# Mutating a nanobody against a putative FMN-binding protein

The target is a putative FMN-binding protein from Campylobacterales.

Target sequence: MISEKLKSVMQKEGAVAIVAQGKNFPHVVNTWHSYVTLNDDYLILPVAGMNTMEEALANDNRVLVTVGSKEVEGLHGEGAGFLLNGNATIVYEGDECDHMKANFPWARAVMKIAIKDFIQTT

Starting nanobody, numbered sequentially along the chain: EVQLVESGGGLVQPGRSLTLSCAASGFTLSGYLAGWYRQAPGKQRELVAAILVQYPFYADSVKGRFTISRDNAKNSIYLQMNSLRPEDTALYYCAALDVFTLPVYWGQGTQVTVSS

Structure prediction before any mutation:
Amino acid sequence: MISEKLKSVMQKEGAVAIVAQGKNFPHVVNTWHSYVTLNDDYLILPVAGMNTMEEALANDNRVLVTVGSKEVEGLHGEGAGFLLNGNATIVYEGDECDHMKANFPWARAVMKIAIKDFIQTT
Amino acid sequence: EVQLVESGGGLVQPGRSLTLSCAASGFTLSGYLAGWYRQAPGKQRELVAAILVQYPFYADSVKGRFTISRDNAKNSIYLQMNSLRPEDTALYYCAALDVFTLPVYWGQGTQVTVSS
């Protein structure tokens, strides 16, 4: 499912944008590649407080996630980027949350994003 | 310099269709979260539809009736509005959002009036 190129991008630092629908305007939060763990079928990342994001996800839990690194060869040379389409949930307790809080003491919860598909954008 | 220009608004009867167009100049729209917003008199501006790359979002009130699309060669987005209702009457704005820096570019708006 997940390509080797996408795995390579996630092993380099970069900015992440997570886009959810919202009632009146799209809701966007940013984080870093280094905070995000990519598994074969989901992303998991720490969150501190995302009341507006939680409300958006209750309405429609679909999210779009952008990732990218100039250190990975892309479609037209230097720099590869991807857009991931998935569904997000926020989990406040359990082993994954405990492990996340050990690495990121400021985290209140974890966000899990089940990956439906993705495309290489650059 | 940077502009978004909407077109295609007008007066139509309920049940009919319109297509709105938005052309960008001064920047490349394909890297942005681009979309359509509307504002009826006395109401807040609300999202109608947005698209990032090939993935659309839709307000619940327009799902199944409206379709957003993008033509990167023309640096444009479109909104196909089918089965129009009087409640769709509003000033429709094109907007583009950079998801990392969050500047929003807005168009001037195009009026859509649905009335018998």

Every structure and every effect on binding described here comes from computation, not from experiment.

## CDR2 and its partner loops

What happens to binding in the Y58->K candidate?

Result: It is predicted to go down. This CDR2 position keeps its backbone hydrogen bond to target Q21, but binder P56 and F57 lose hold of target R62, and binder V99 leaves target V19. The tyrosine may help position the surrounding interface.

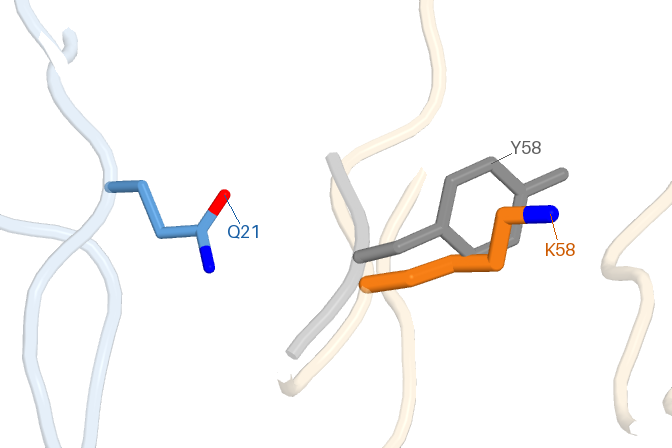
Y58->K beside target Q21, with the old side chain in gray, the new one in orange and the target in blue. These views use one predicted model apiece and draw its polar contacts as dashes; the text goes by what most predictions agree on, which may be fewer bonds.

Tighter or looser binding after F57->W?

Result: Looser, by prediction. In CDR2, F57 lies against target V19, A20, Q21, R62 and L64. Tryptophan loses A20 and R62, and binder P56 and V99 also give up contacts, suggesting that the larger ring fits less well.

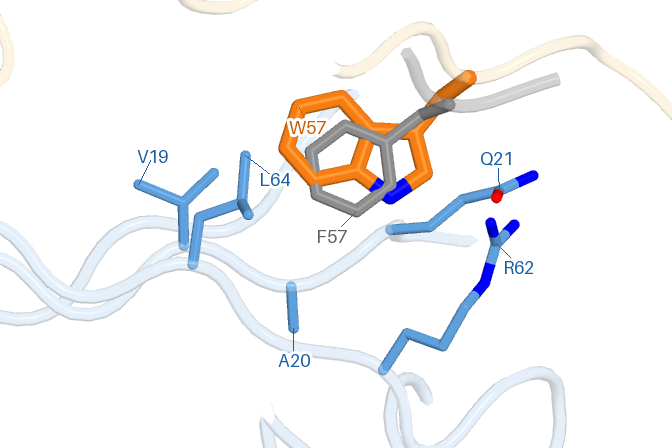
F57->W among target V19, A20, Q21, R62 and L64.

Consider A34->S + Q54->D + F100->L. Does it raise, lower or preserve binding?

Result: It lowers predicted binding sharply. Position 34 in CDR1 makes no lasting target contact either way. In CDR2, D54 loses the glutamine's contact with target I119, and neighboring Y55 stops packing against target D117 and I119. In CDR3, F100 spans target A15, V16 and A17, whereas leucine reaches only A15. No single mutation can be blamed.

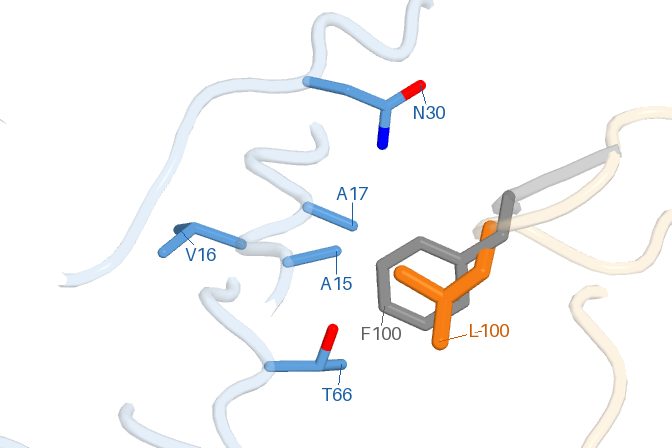
F100->L with target A15, V16, A17, N30 and T66.

How does Y55->E compare with the current lead, still the starting design?

Result: It is predicted to fall far short. In CDR2, Y55 rests on target L64, L83, N85 and I119 and hydrogen-bonds to target D117. With glutamate, no reliable binding arrangement emerges. Losing the ring and bringing a negative charge near D117 are both plausible causes.

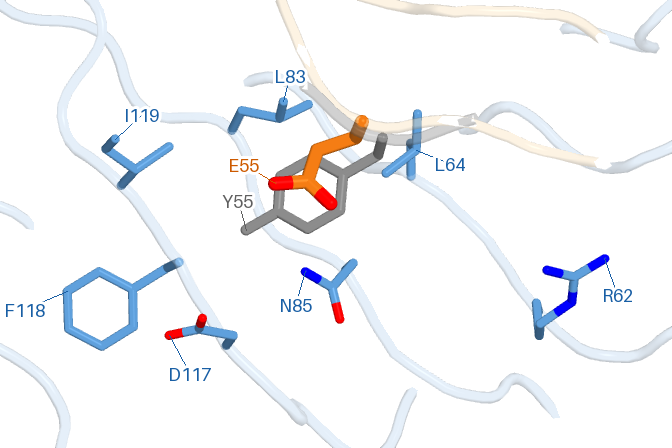
Y55->E with target residues including L64, L83, D117 and I119.

What happens to binding with F57->R?

Result: It is expected to drop steeply, and the nanobody cannot be placed on the target with confidence. A positive side chain probably suits neither the nonpolar target V19 and L64 nor the like-charged target R62.

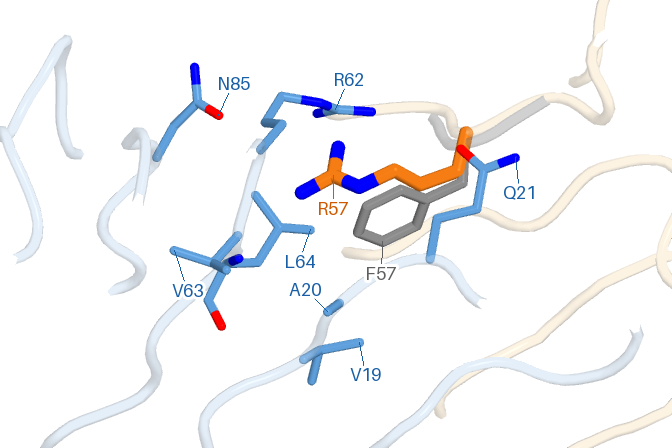
F57->R overlaid on the current lead's pose, near target V19, Q21, R62 and L64.

Tighter or looser after Y55->H + F57->S + V99->L?

Result: Much looser in the prediction, with no dependable model of the complex. Two CDR2 rings give way to smaller, more polar groups, while CDR3 residue 99 grows where valine meets target A17, V19 and V28. Lost nonpolar packing is a likely cause, though the effects cannot be separated.

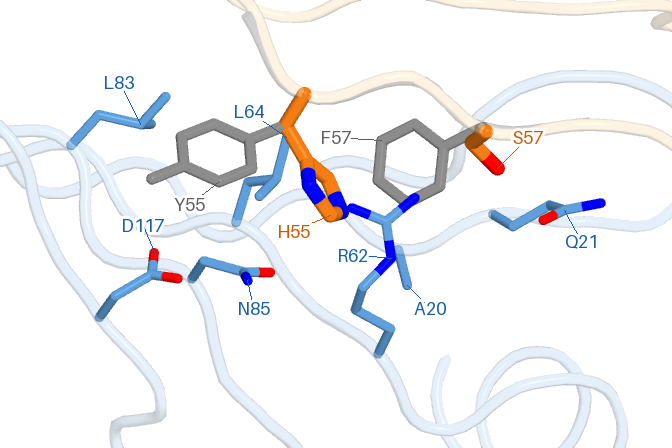
Y55->H + F57->S superimposed on the current lead's pose, near target Q21, L64, L83 and D117.

Does Y55->Q + F57->Q + Y58->S raise, lower or preserve binding?

Result: It greatly lowers computed binding and leaves the nanobody's position uncertain. All three CDR2 aromatics become polar residues, which presumably cannot cover the surface around target L64 as the rings at 55 and 57 do.

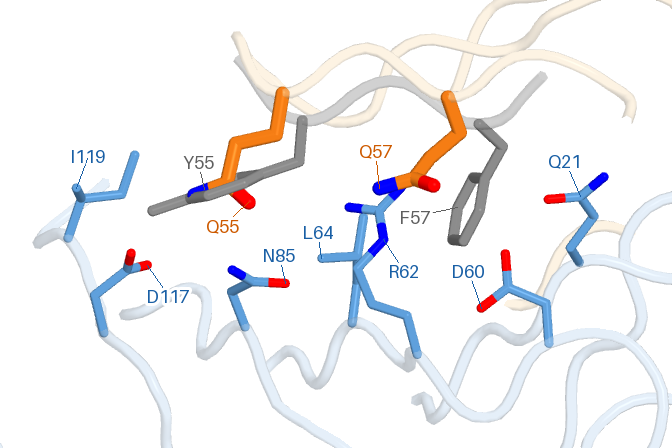
Y55->Q + F57->Q placed on the current lead's pose, near target Q21, R62, L64 and D117.

## Across the three CDRs

How does S30->R + F57->M + V104->Y measure up to the current lead?

Result: It is predicted to outperform it, and all three mutations carry forward. In CDR3, Y104 rests against target F25, which valine only grazes. Binder M57 keeps just target Q21 among the phenylalanine's partners, and position 30 in CDR1 has no stable contact before or after. Aromatic packing on F25 may explain the gain, but no candidate isolates it.

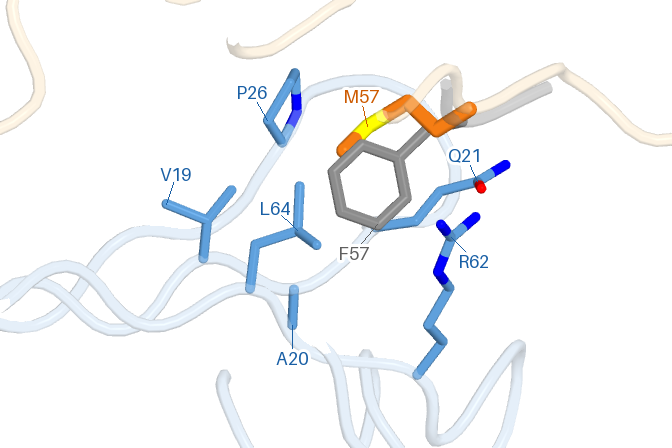
F57->M with target V19, A20, Q21, P26, R62 and L64.

What happens to binding in the V53->A + Y58->K + L102->F candidate?

Result: It is predicted to fall. In CDR2, V53 sits against target L83 and T121, while alanine merely brushes L83 and I119. Binder K58 keeps the backbone bond to target Q21, but this mutation is unfavorable alone in the starting design. New contacts, from CDR3 F102 to target N30 and from binder E46 to target N24, evidently do not compensate.

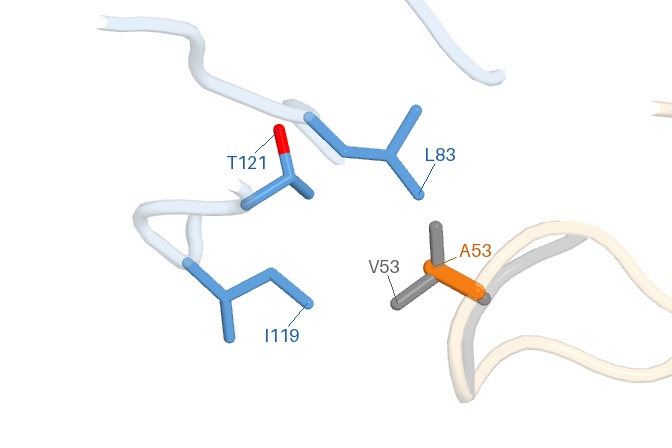
V53->A beside target L83, I119 and T121.

Tighter or looser binding after L97->W?

Result: Far looser, as modelled, with no trustworthy placement on the target. In CDR3, L97 only skims target V28. A light contact need not mean spare room, and tryptophan may be too bulky here.

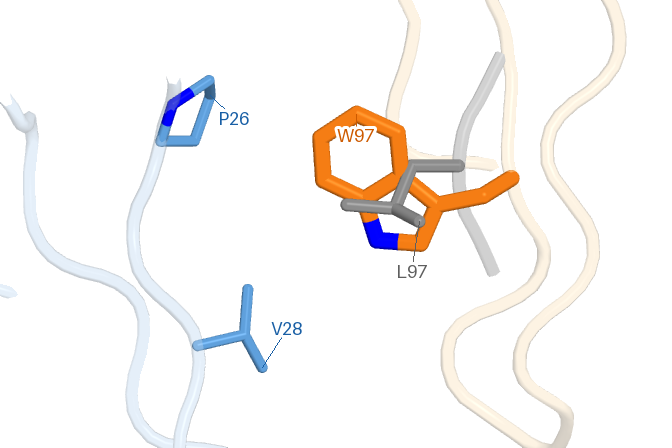
L97->W overlaid on the current lead's pose, beside target P26 and V28.

Consider M57->I. Does it raise, lower or preserve binding?

Result: It lowers predicted binding by a wide margin. Both CDR2 side chains touch target Q21, so the contacts do not explain the drop. Isoleucine branches next to the backbone and may fit less easily than flexible methionine.

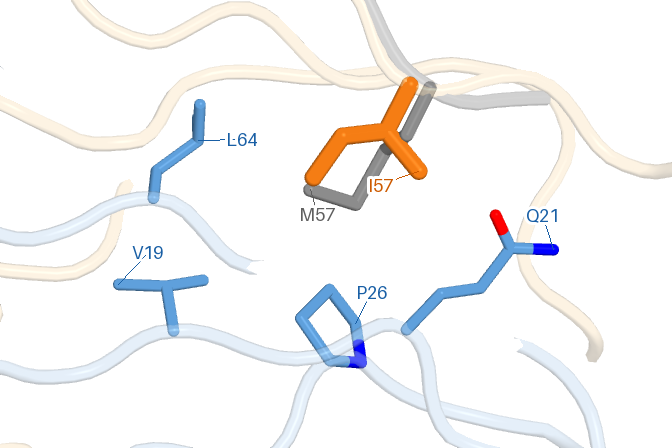
M57->I with target V19, Q21, P26 and L64.

How does Y55->K + M57->L + Y104->I fare against the current lead?

Result: It is expected to do far worse, and no convincing complex is found. The binder loses both the ring that hydrogen-bonds to target D117 and the ring against target F25. Lysine could in principle pair with D117, but that does not rescue this combination.

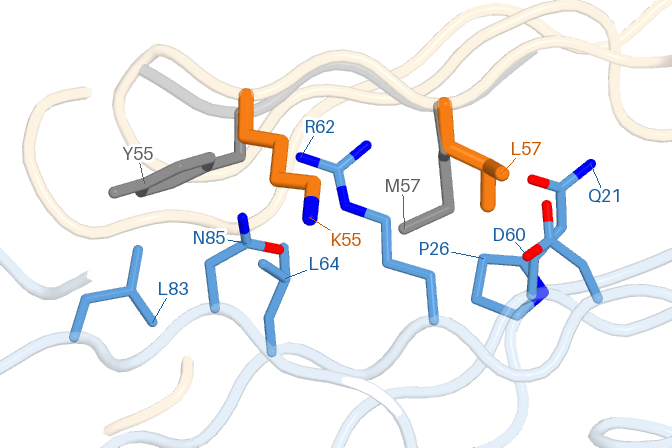
Y55->K + M57->L superimposed on the current lead's pose, near target Q21, P26, L64 and L83.

## CDR2 on the strands around target L83 and I119

What happens to binding with V53->Y?

Result: It is predicted to go up, and this candidate becomes the current lead. Tyrosine keeps the valine's contacts with target L83 and T121 and also reaches I119. Its broad ring probably covers these strands more fully.

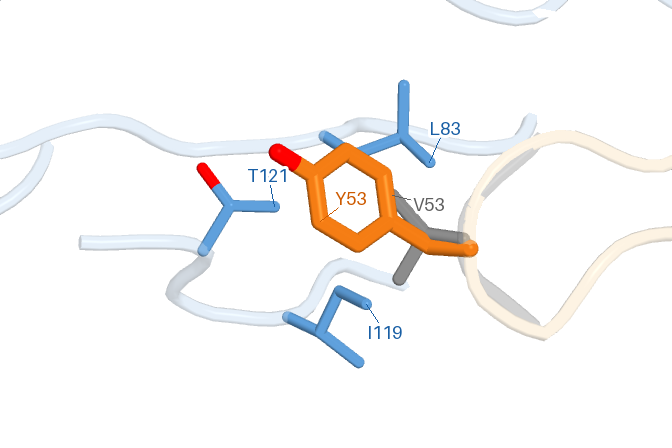
V53->Y beside target L83, I119 and T121.

Tighter or looser after Y55->W?

Result: Looser, according to the prediction. Tryptophan keeps the tyrosine's packing partners and adds target L84 and F118, but loses the hydrogen bond to target D117. The tyrosine hydroxyl appears to be worth more than the extra surface.

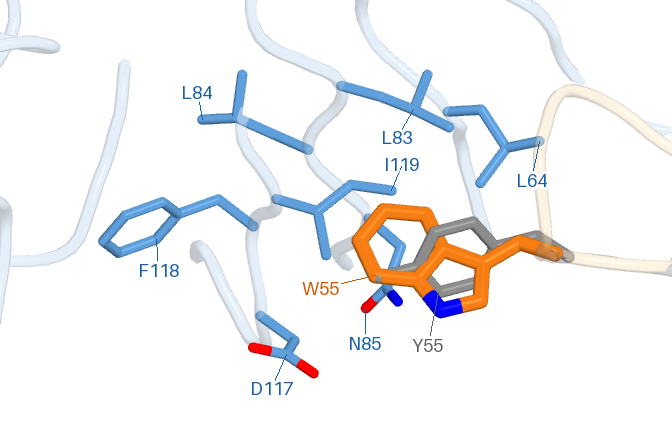
Y55->W among target L64, L83, L84, N85, D117, F118 and I119.

## CDR3 and the wider interface

Does P103->Q raise, lower or preserve binding?

Result: It raises predicted binding, and Q103 joins the current lead. Neither residue has a persistent target contact, so contacts offer no explanation. Removing proline's backbone constraint might let CDR3 settle more favorably.

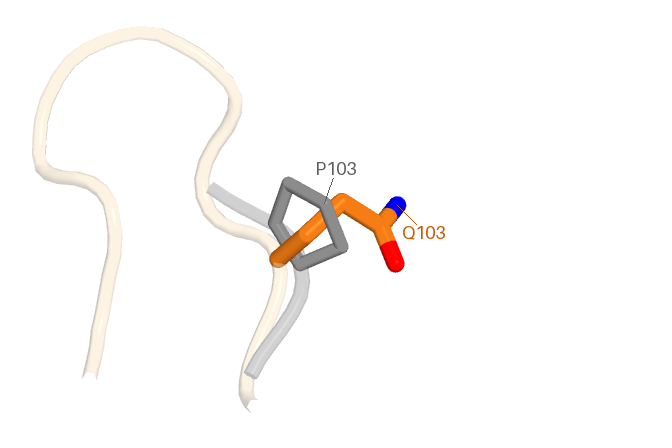
P103->Q, with no target residue near enough to draw.

How does L102->Q compare with the current lead?

Result: It is predicted to roughly match it, so L102 stays. Glutamine preserves this CDR3 contact with target V28 and adds hydrogen bonds to the V28 backbone and target N30. Those bonds may only repay the cost of taking a polar group out of water.

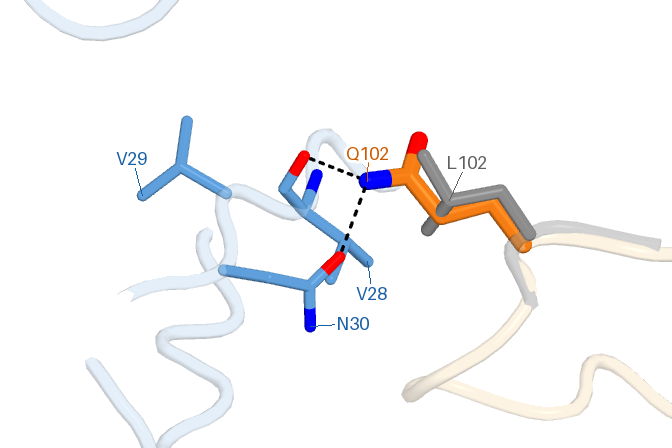
L102->Q beside target V28, V29 and N30.

What happens to binding in the Y53->V + L102->G + Y104->V candidate?

Result: It is predicted to fall sharply. Binder V53 still touches target L83, I119 and T121, but reverses a favorable mutation, and G102 loses target V28. Binder R30 loses a hydrogen bond that it makes to the target T121 backbone in the current lead, and framework R45 leaves target F25. Gains elsewhere do not offset this: binder V104 meets F25 more firmly than Y104 now does, binder L97 also reaches F25, and framework L47 touches target Q21.

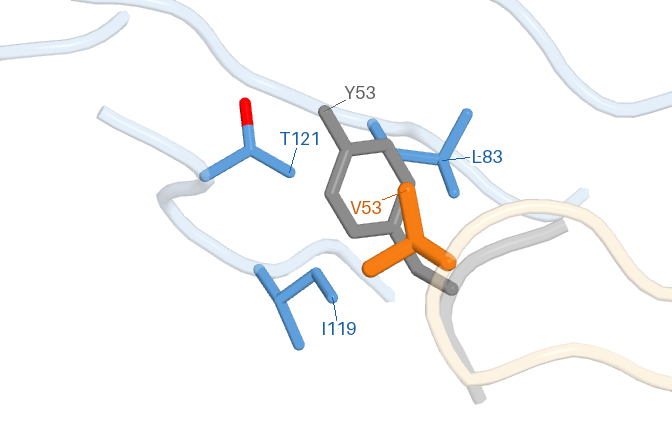
Y53->V with target L83, I119 and T121.

Tighter or looser after L33->W + Y53->R + Y55->W?

Result: Much looser by prediction, with no reliable bound structure. CDR1 gains bulk where L33 meets target P26, position 53 brings a charge to target L83 and I119, and W55 is already unfavorable alone. Any of these may contribute.

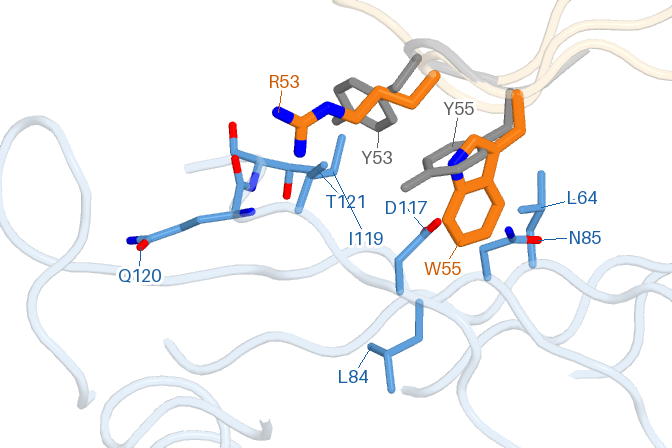
Y53->R + Y55->W overlaid on the current lead's pose, near target L64, D117, I119 and T121.

## The whole interface

The best design carries S30->R + V53->Y + F57->M + P103->Q + V104->Y. It is predicted to bind far better than the start, with a confidently modelled interface.

Final sequence: EVQLVESGGGLVQPGRSLTLSCAASGFTLRGYLAGWYRQAPGKQRELVAAILYQYPMYADSVKGRFTISRDNAKNSIYLQMNSLRPEDTALYYCAALDVFTLQYYWGQGTQVTVSS

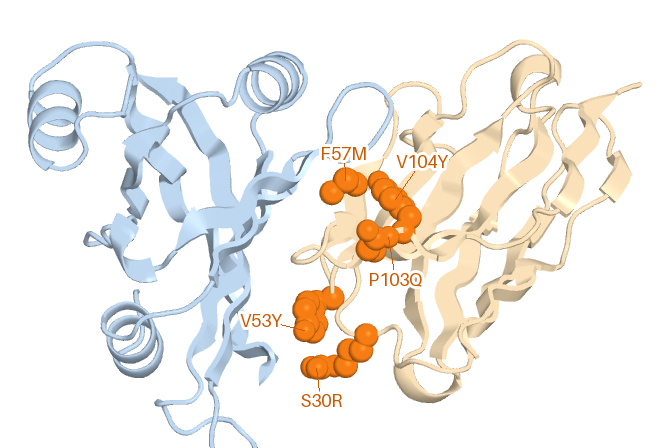
The final complex, with the target in pale blue, the binder in pale orange and side chains that differ from the start as orange spheres.

What does this target want from a binder?

The predictions favor CDR2 tyrosines on the target's strands: Y53 over target L83, I119 and T121, and Y55 over target L64 and L83 with a hydrogen bond to D117. Binder position 57 appears to need a nonpolar side chain of a particular shape, with methionine or phenylalanine serving, and position 58 prefers tyrosine to lysine.

In CDR3, the favored design keeps nonpolar V99 and F100 on target A15 to A17, V19 and V28. Position 102 accepts leucine or glutamine, and 103 prefers glutamine to proline. Binder L33 and framework Y37, R45, L47 and W106 surround the target's N24 to P26 loop. Binder R30, M57 and Y104 are supported as an improvement only as a group.

The predictions argue against glutamate at 55, arginine or isoleucine at 57, tryptophan at 55, 57 or 97, and removing several interface aromatics at once.